# Mutating a minibinder against a Chlorobiaceae cyclase

The target is a cyclase from Chlorobiaceae.

Target sequence: MHIQHSVIIRKPLEEVEAYLIDISNNCVWQEDVTESGLLTDGVIGKGTKAFEVRNIMNFPLRTEWKITAYQPGSSFSFASTSSVAPYEGTFNLEAVDMSTKVTFSFTIFHSGFNALFDPFMQGIFSRRFRKNLETLMTILENS

Starting binder sequence: NKKKKKKKKEAFRMMIQMFFLLYLIFFVSRRLEEDEDDEEAKKQLERFRNAVAALNKQLPRLFQ

A model of the two together, with the target as the first chain:
Amino acid sequence: MHIQHSVIIRKPLEEVEAYLIDISNNCVWQEDVTESGLLTDGVIGKGTKAFEVRNIMNFPLRTEWKITAYQPGSSFSFASTSSVAPYEGTFNLEAVDMSTKVTFSFTIFHSGFNALFDPFMQGIFSRRFRKNLETLMTILENS
Amino acid sequence: NKKKKKKKKEAFRMMIQMFFLLYLIFFVSRRLEEDEDDEEAKKQLERFRNAVAALNKQLPRLFQ
Repeated sequence: MHIQHSVIIRKPLEEVEAYLIDISNNCVWQEDVTESGLLTDGVIGKGTKAFEVRNIMNFPLRTEWKITAYQPGSSFSFASTSSVAPYEGTFNLEAVDMSTKVTFSFTIFHSGFNALFDPFMQGIFSRRFRKNLETLMTILENS
Repeated sequence: NKKKKKKKKEAFRMMIQMFFLLYLIFFVSRRLEEDEDDEEAKKQLERFRNAVAALNKQLPRLFQ
């Protein structure tokens, strides 16, 4: 299952990037994240590990994940290291005039019978991620 | 009637949550087919099954 959504934020790329890479902000702009934290020390980048507790359909799920790639000024990617449903994704940032286009890409790995659920699950996750990106935009533009 | 409409919304929300839990049970069941000694998967399966059972118990009461 693959989801992709974009938002244009009227802020410079460096400001948007700084907010996004700070994983402690995830519970601020992602309404469904109730707790987030680092599992590793040091500067956030490739190899950084974190956990999240996310409410999906009012059911809390704890996941652990890591940053698998980081290209400053461009993108960072992540993958689950402990999750009921394994996943990976990428944030891409692109300067558009004086604004920043943020593209969120997300994939849940499954086989066989889970594909029957994809139209339903895709709708649920797409709506949530779209709202989270809109909240991110609102926070950054009103700060 | 607001009370009846509120109960109907709650029942719909519970049915959606049950469907999501069944989706999660499928993931965990696949892990246990591949490694029947996966203790974390066993704990999650029990957690999800208990949650489904609780929802099944509550749904009929919302239609009384």

All structures and changes in binding described here are computed predictions, unconfirmed by measurement.

## 1. F27R and Q44A

It would seem that F27R with Q44A leaves predicted affinity far lower. The binder's F27 lies against target V84, A85, P86, I108, H110 and N114, and its Q44 also touches V84. The mutant cannot be placed reliably, but a charge in that largely nonpolar patch is a plausible culprit. The starting binder remains the working design.

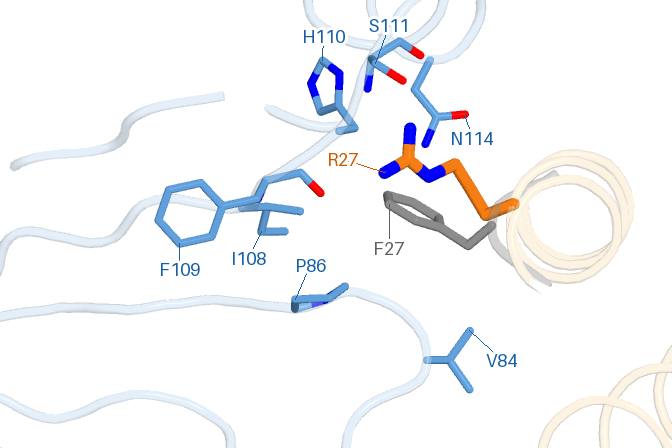
F27R laid onto the earlier pose, with the old side chain gray, the new one orange and target residues, including V84, P86, I108 and H110, blue. Throughout, dashed lines are the polar contacts of just the one model drawn; the text goes by what most predictions agree on, which may be fewer bonds.

## 2. Y23F and Q44L

With Y23F and Q44L, the binder is predicted to bind less readily. Its Y23, which meets target N114, F117 and M121, loses a hydroxyl, while leucine replaces the amide beside target V84. The model settles on no dependable binding mode, so we cannot trace the loss to either change.

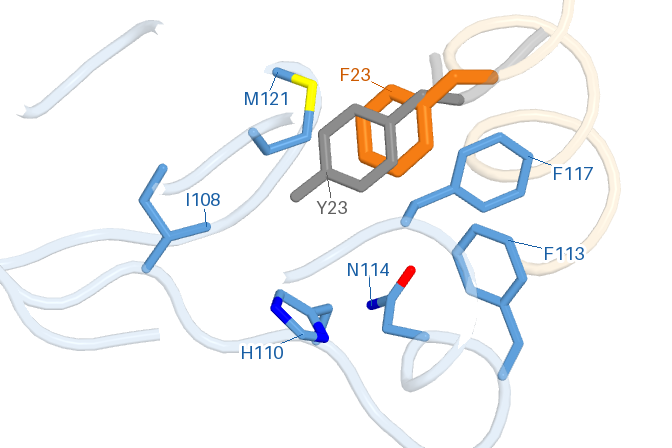
Y23F near target N114, F117 and M121.

## 3. F20Y

The modelled interaction of the F20Y mutant loses strength against the working design. The ring keeps target I56 and M121 but trades M57 and L61 for F125, perhaps shifting to accommodate its hydroxyl. New contacts elsewhere, including a hydrogen bond from binder R30 to the target's S111 backbone, apparently do not compensate.

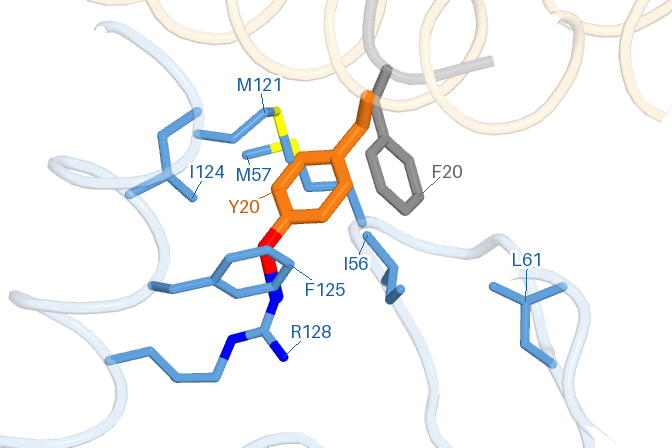
F20Y among target I56, M57, L61, M121 and F125.

## 4. Y23L and L24V

Consider Y23L with L24V: predicted affinity drops sharply. The binder gives up its aromatic ring against target F117 and M121 and shortens the side chain that reaches target L61 and V84. Poorer filling of both patches is a reasonable guess, though the mutant's placement is too uncertain to check.

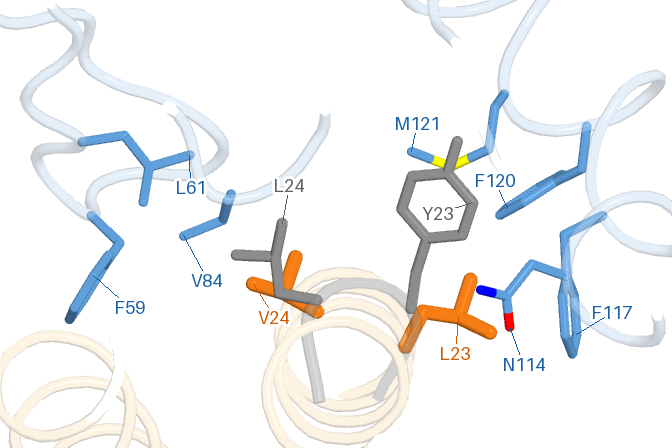
Y23L and L24V with target L61, V84, F117 and M121.

## 5. I16A and Y23W

Once I16A and Y23W are made, the binder is expected to grip the target more tightly. Tryptophan keeps the tyrosine's target partners, N114, F117 and M121, and adds A85, I108 and F125. Alanine retains target F120 but loses M57. The larger ring probably fills spare hydrophobic space, although the two mutations are not tested separately. Both enter the working design.

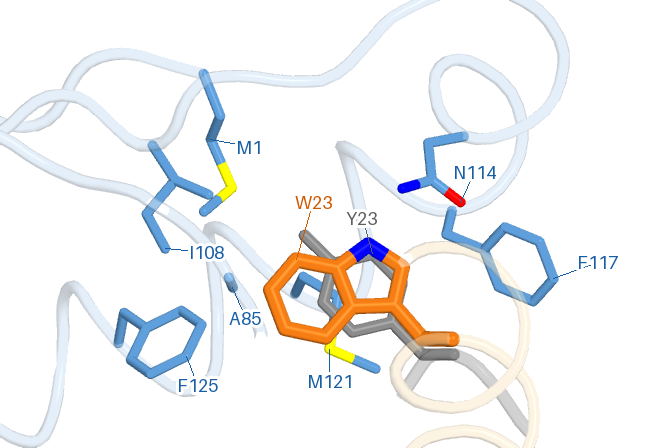
Y23W among target A85, I108, F117, M121 and F125.

## 6. F20V and W23F

The computed interface for F20V with W23F is likely worse than the working design's. Valine no longer reaches target F59 or L61, and phenylalanine gives up target A85, I108 and F125. Both side chains shrink, and the loss of nonpolar packing at either could explain the result.

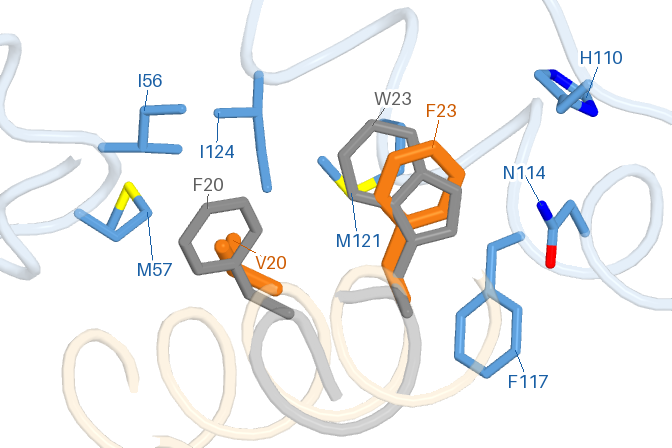
W23F and F20V with target I56, M57, F117 and M121.

## 7. L24V

L24V alone appears to leave predicted affinity lower. The binder's leucine spans target F59, L61 and V84, whereas valine reaches only V84, and binder Q44 loses its own contact there. Being hydrophobic seems insufficient here without the length to bridge these residues.

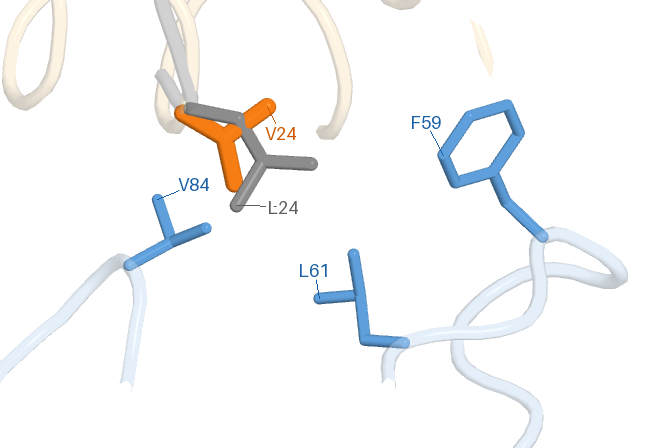
L24V facing target F59, L61 and V84.

## 8. F26G

Carrying F26G, the binder is predicted to bind more readily. This is surprising, since the phenylalanine rests on target F113 and N114, while glycine only grazes N114 and generally destabilizes helices. Elsewhere, binder A16 and Q17 gain packing against target M57, and binder W23 reaches target M1. Removing the ring may let the helix seat better. F26G joins the working design.

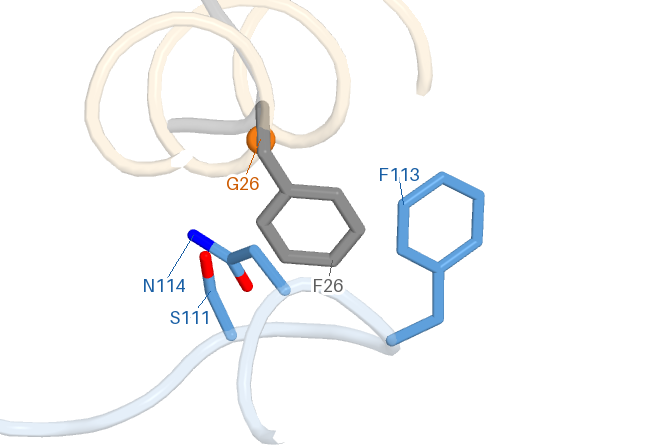
F26G beside target S111, F113 and N114.

## 9. Q17R

The Q17R mutant keeps roughly the predicted binding strength of the working design. Arginine, like glutamine, lies against target M57 and hydrogen bonds to its backbone, so the added charge seems to offer nothing extra. The binder keeps Q17.

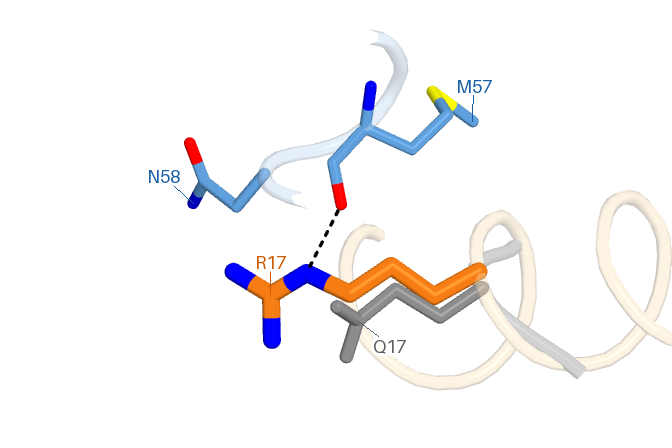
Q17R beside target M57 and N58.

## 10. F19L and R30Q

Take F19L with R30Q: computed affinity is essentially unchanged. Leucine holds target F120 but lets go of F117, and glutamine loses the arginine's hydrogen bond to the target's S111 backbone, just brushing S111 and G112. The lost contacts look dispensable, but neither mutation is carried forward.

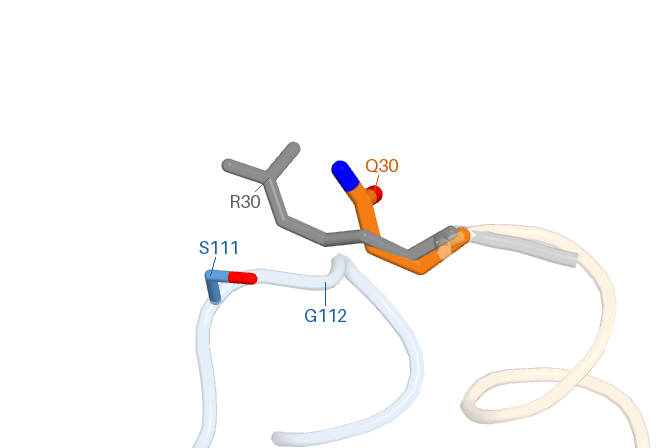
R30Q near target S111 and G112.

## 11. F19R and F20M

Once F19R and F20M are made, the modelled grip is about as tight as before. Arginine still lies against target F117 and F120, presumably using its aliphatic stem. Methionine keeps target I56, M57 and M121 and exchanges L61 for F59. Largely preserved packing fits the outcome, and the working design stays as it is.

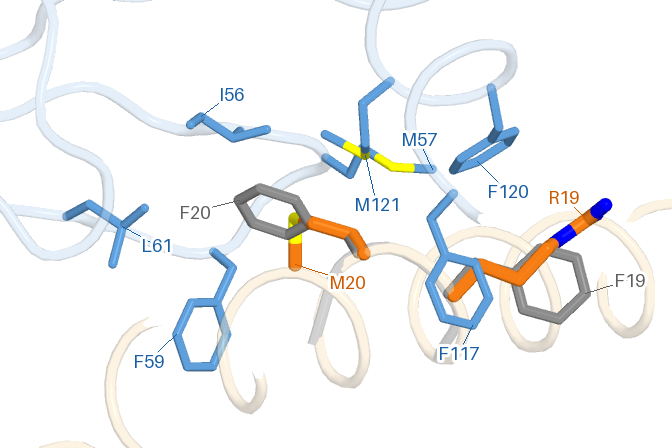
F20M and F19R with target I56, M57, F59, F117 and F120.

## 12. F20Y and F48L

The predicted interface for F20Y with F48L is likely better than the working design's. The contacts do not readily explain it: tyrosine loses target L61, leucine keeps target F59 but loses L61 and V84, and binder R30 drops its hydrogen bond to target S111. The gain is binder V28 meeting target V84. Since F20Y alone is unfavorable in mutant 3, its effect may depend on its neighbors, or F48L may outweigh it. Both are carried forward.

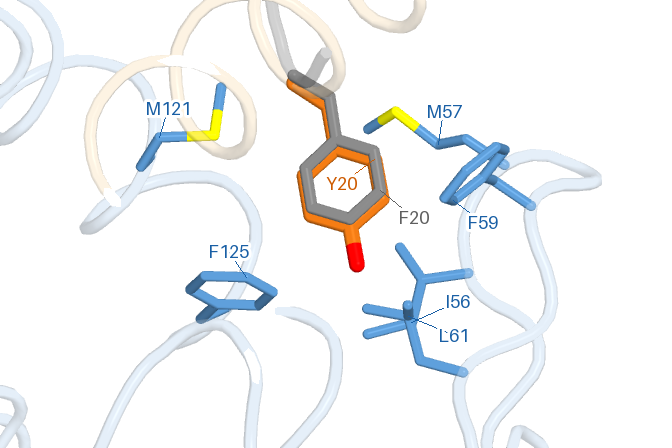
F20Y among target I56, M57, L61 and M121.

## 13. Q17N and W23L

Q17N with W23L would seem to leave predicted affinity far lower. In the working design, W23 contacts target M1, I108, N114, F117, M121 and F125, and hydrogen bonds to D118. Leucine has neither that surface nor a side-chain donor, and asparagine may fall short of the target's M57 backbone. This remains inference, as the mutant has no reliable docked position.

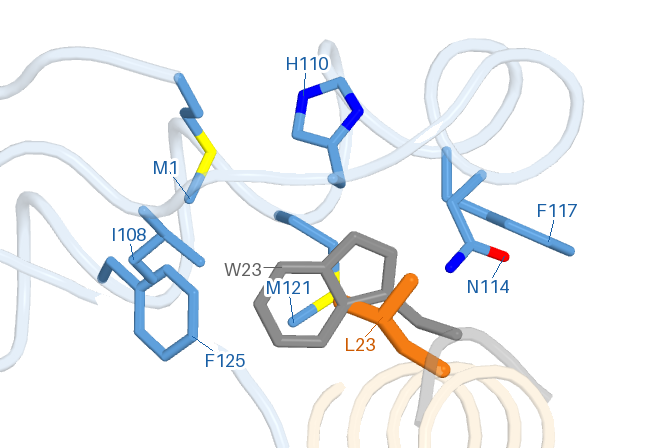
W23L among target I108, N114, F117, M121 and F125.

## 14. R47Y

With R47Y, the binder is predicted to bind much less readily. Tyrosine, on the second helix, preserves the arginine's contact with target F59 and its hydrogen bond to the P60 backbone, and even adds L61. The contacts therefore miss the cause, which may involve arginine's charge or flexibility.

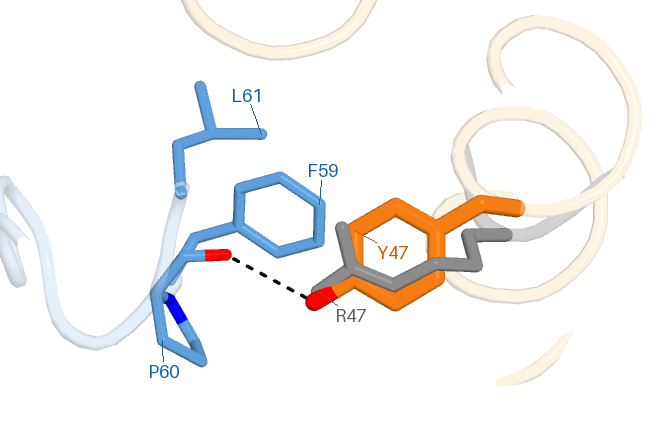
R47Y beside target F59, P60 and L61.

## 15. Y20F and F27I

The modelled interaction of the Y20F and F27I mutant loses strength. Either ring at binder position 20 meets target I56, M57 and M121, but isoleucine at 27 loses target P86 and I108. Binder A16, F19 and L24 also shed contacts, although its R31 gains hydrogen bonds to the target backbone at S83 and V84. Suspicion falls on F27I, without proof.

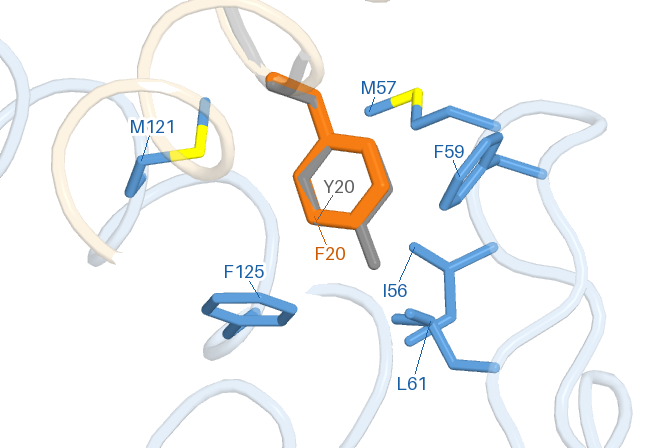
Y20F with target I56, M57 and M121.

## 16. L22I

Consider L22I, which neither raises nor lowers predicted affinity appreciably. Isoleucine keeps target F117 and adds F113, and binder R30 gains a hydrogen bond to target N114. Meanwhile, binder W23 loses target M1 and its bond to D118. These changes may cancel, and the working design retains L22.

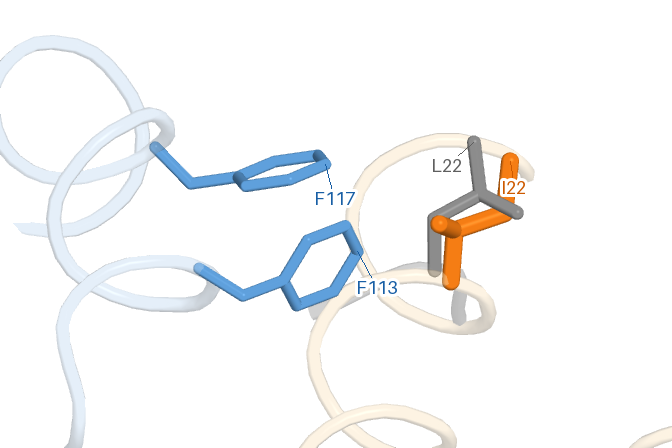
L22I beside target F113 and F117.

## 17. F27V and R47E

Once F27V and R47E are made, the binder is expected to grip far more loosely. Valine merely skims target A85, P86, H110 and N114, around the site the ring fills. Glutamate reverses the charge at binder position 47, loses the bond to the target's P60 backbone and hardly reaches F59. Either loss could be costly.

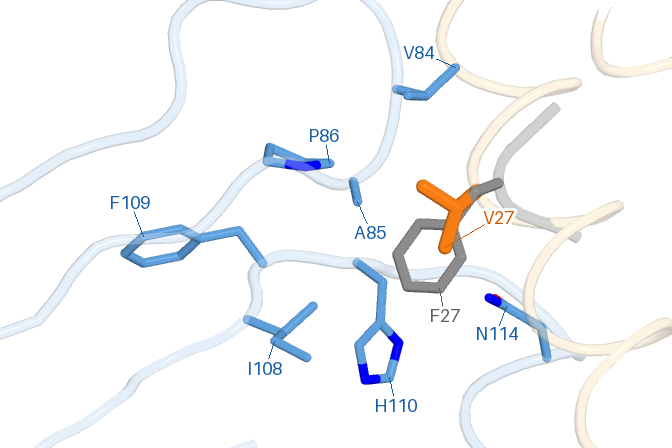
F27V facing target V84, A85, P86, I108 and H110.

## 18. L21I and R47N

The computed interface for L21I with R47N is likely worse than the working design's. Isoleucine preserves the contact with target F59, but asparagine holds neither F59 nor the P60 backbone. New hydrogen bonds from binder Q17 and E40, to target N58 and S82 respectively, seem not to make up for this. The shorter side chain at 47 is the likelier cause, though it is not tested alone.

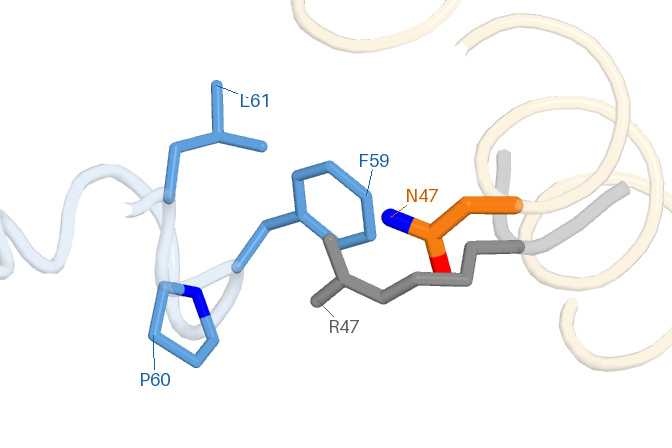
R47N near target F59, P60 and L61.

## The final design and what the target wants

The best design is mutant 12, which carries I16A, F20Y, Y23W, F26G and F48L and is predicted to bind far better than the starting binder.

Final binder sequence: NKKKKKKKKEAFRMMAQMFYLLWLIGFVSRRLEEDEDDEEAKKQLERLRNAVAALNKQLPRLFQ

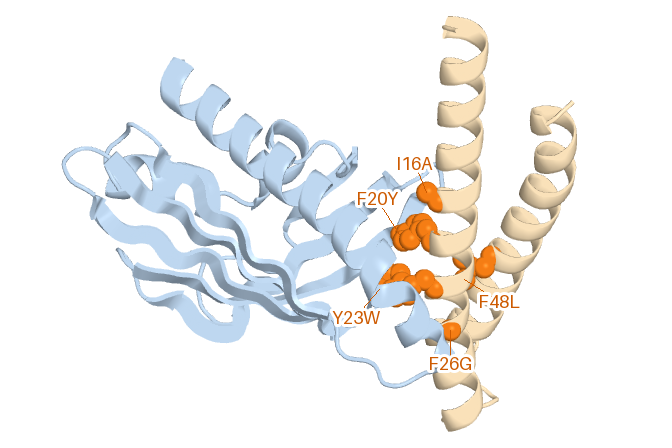
The final complex, with the target pale blue, the binder pale orange and side chains that differ from the start as orange spheres.

The predictions favor a mostly hydrophobic face on the binder's first helix. They prefer tryptophan at 23, reaching target I108, F117, M121 and F125; leucine at 24, bridging target F59, L61 and V84; and phenylalanine at 27, against target P86, I108 and H110. On the second helix they favor arginine at 47, lying on target F59 and bonding to the P60 backbone. The evidence for binder positions 23 and 27 comes only from paired mutations.

Binder position 20 appears to want a sizeable, mostly nonpolar side chain against target I56 and M121, with the choice depending on context. Binder positions 17, 19, 22 and 30 tolerate some substitution, and 26 does better with glycine than phenylalanine.

The predictions argue against shrinking the binder's side chains at 23, 24 or 27, putting a charge at 27, or replacing R47 with tyrosine, glutamate or asparagine. They also caution against simply adding contacts: R47Y touches more of the target yet fares much worse, while F26G gives up its own packing and fares better.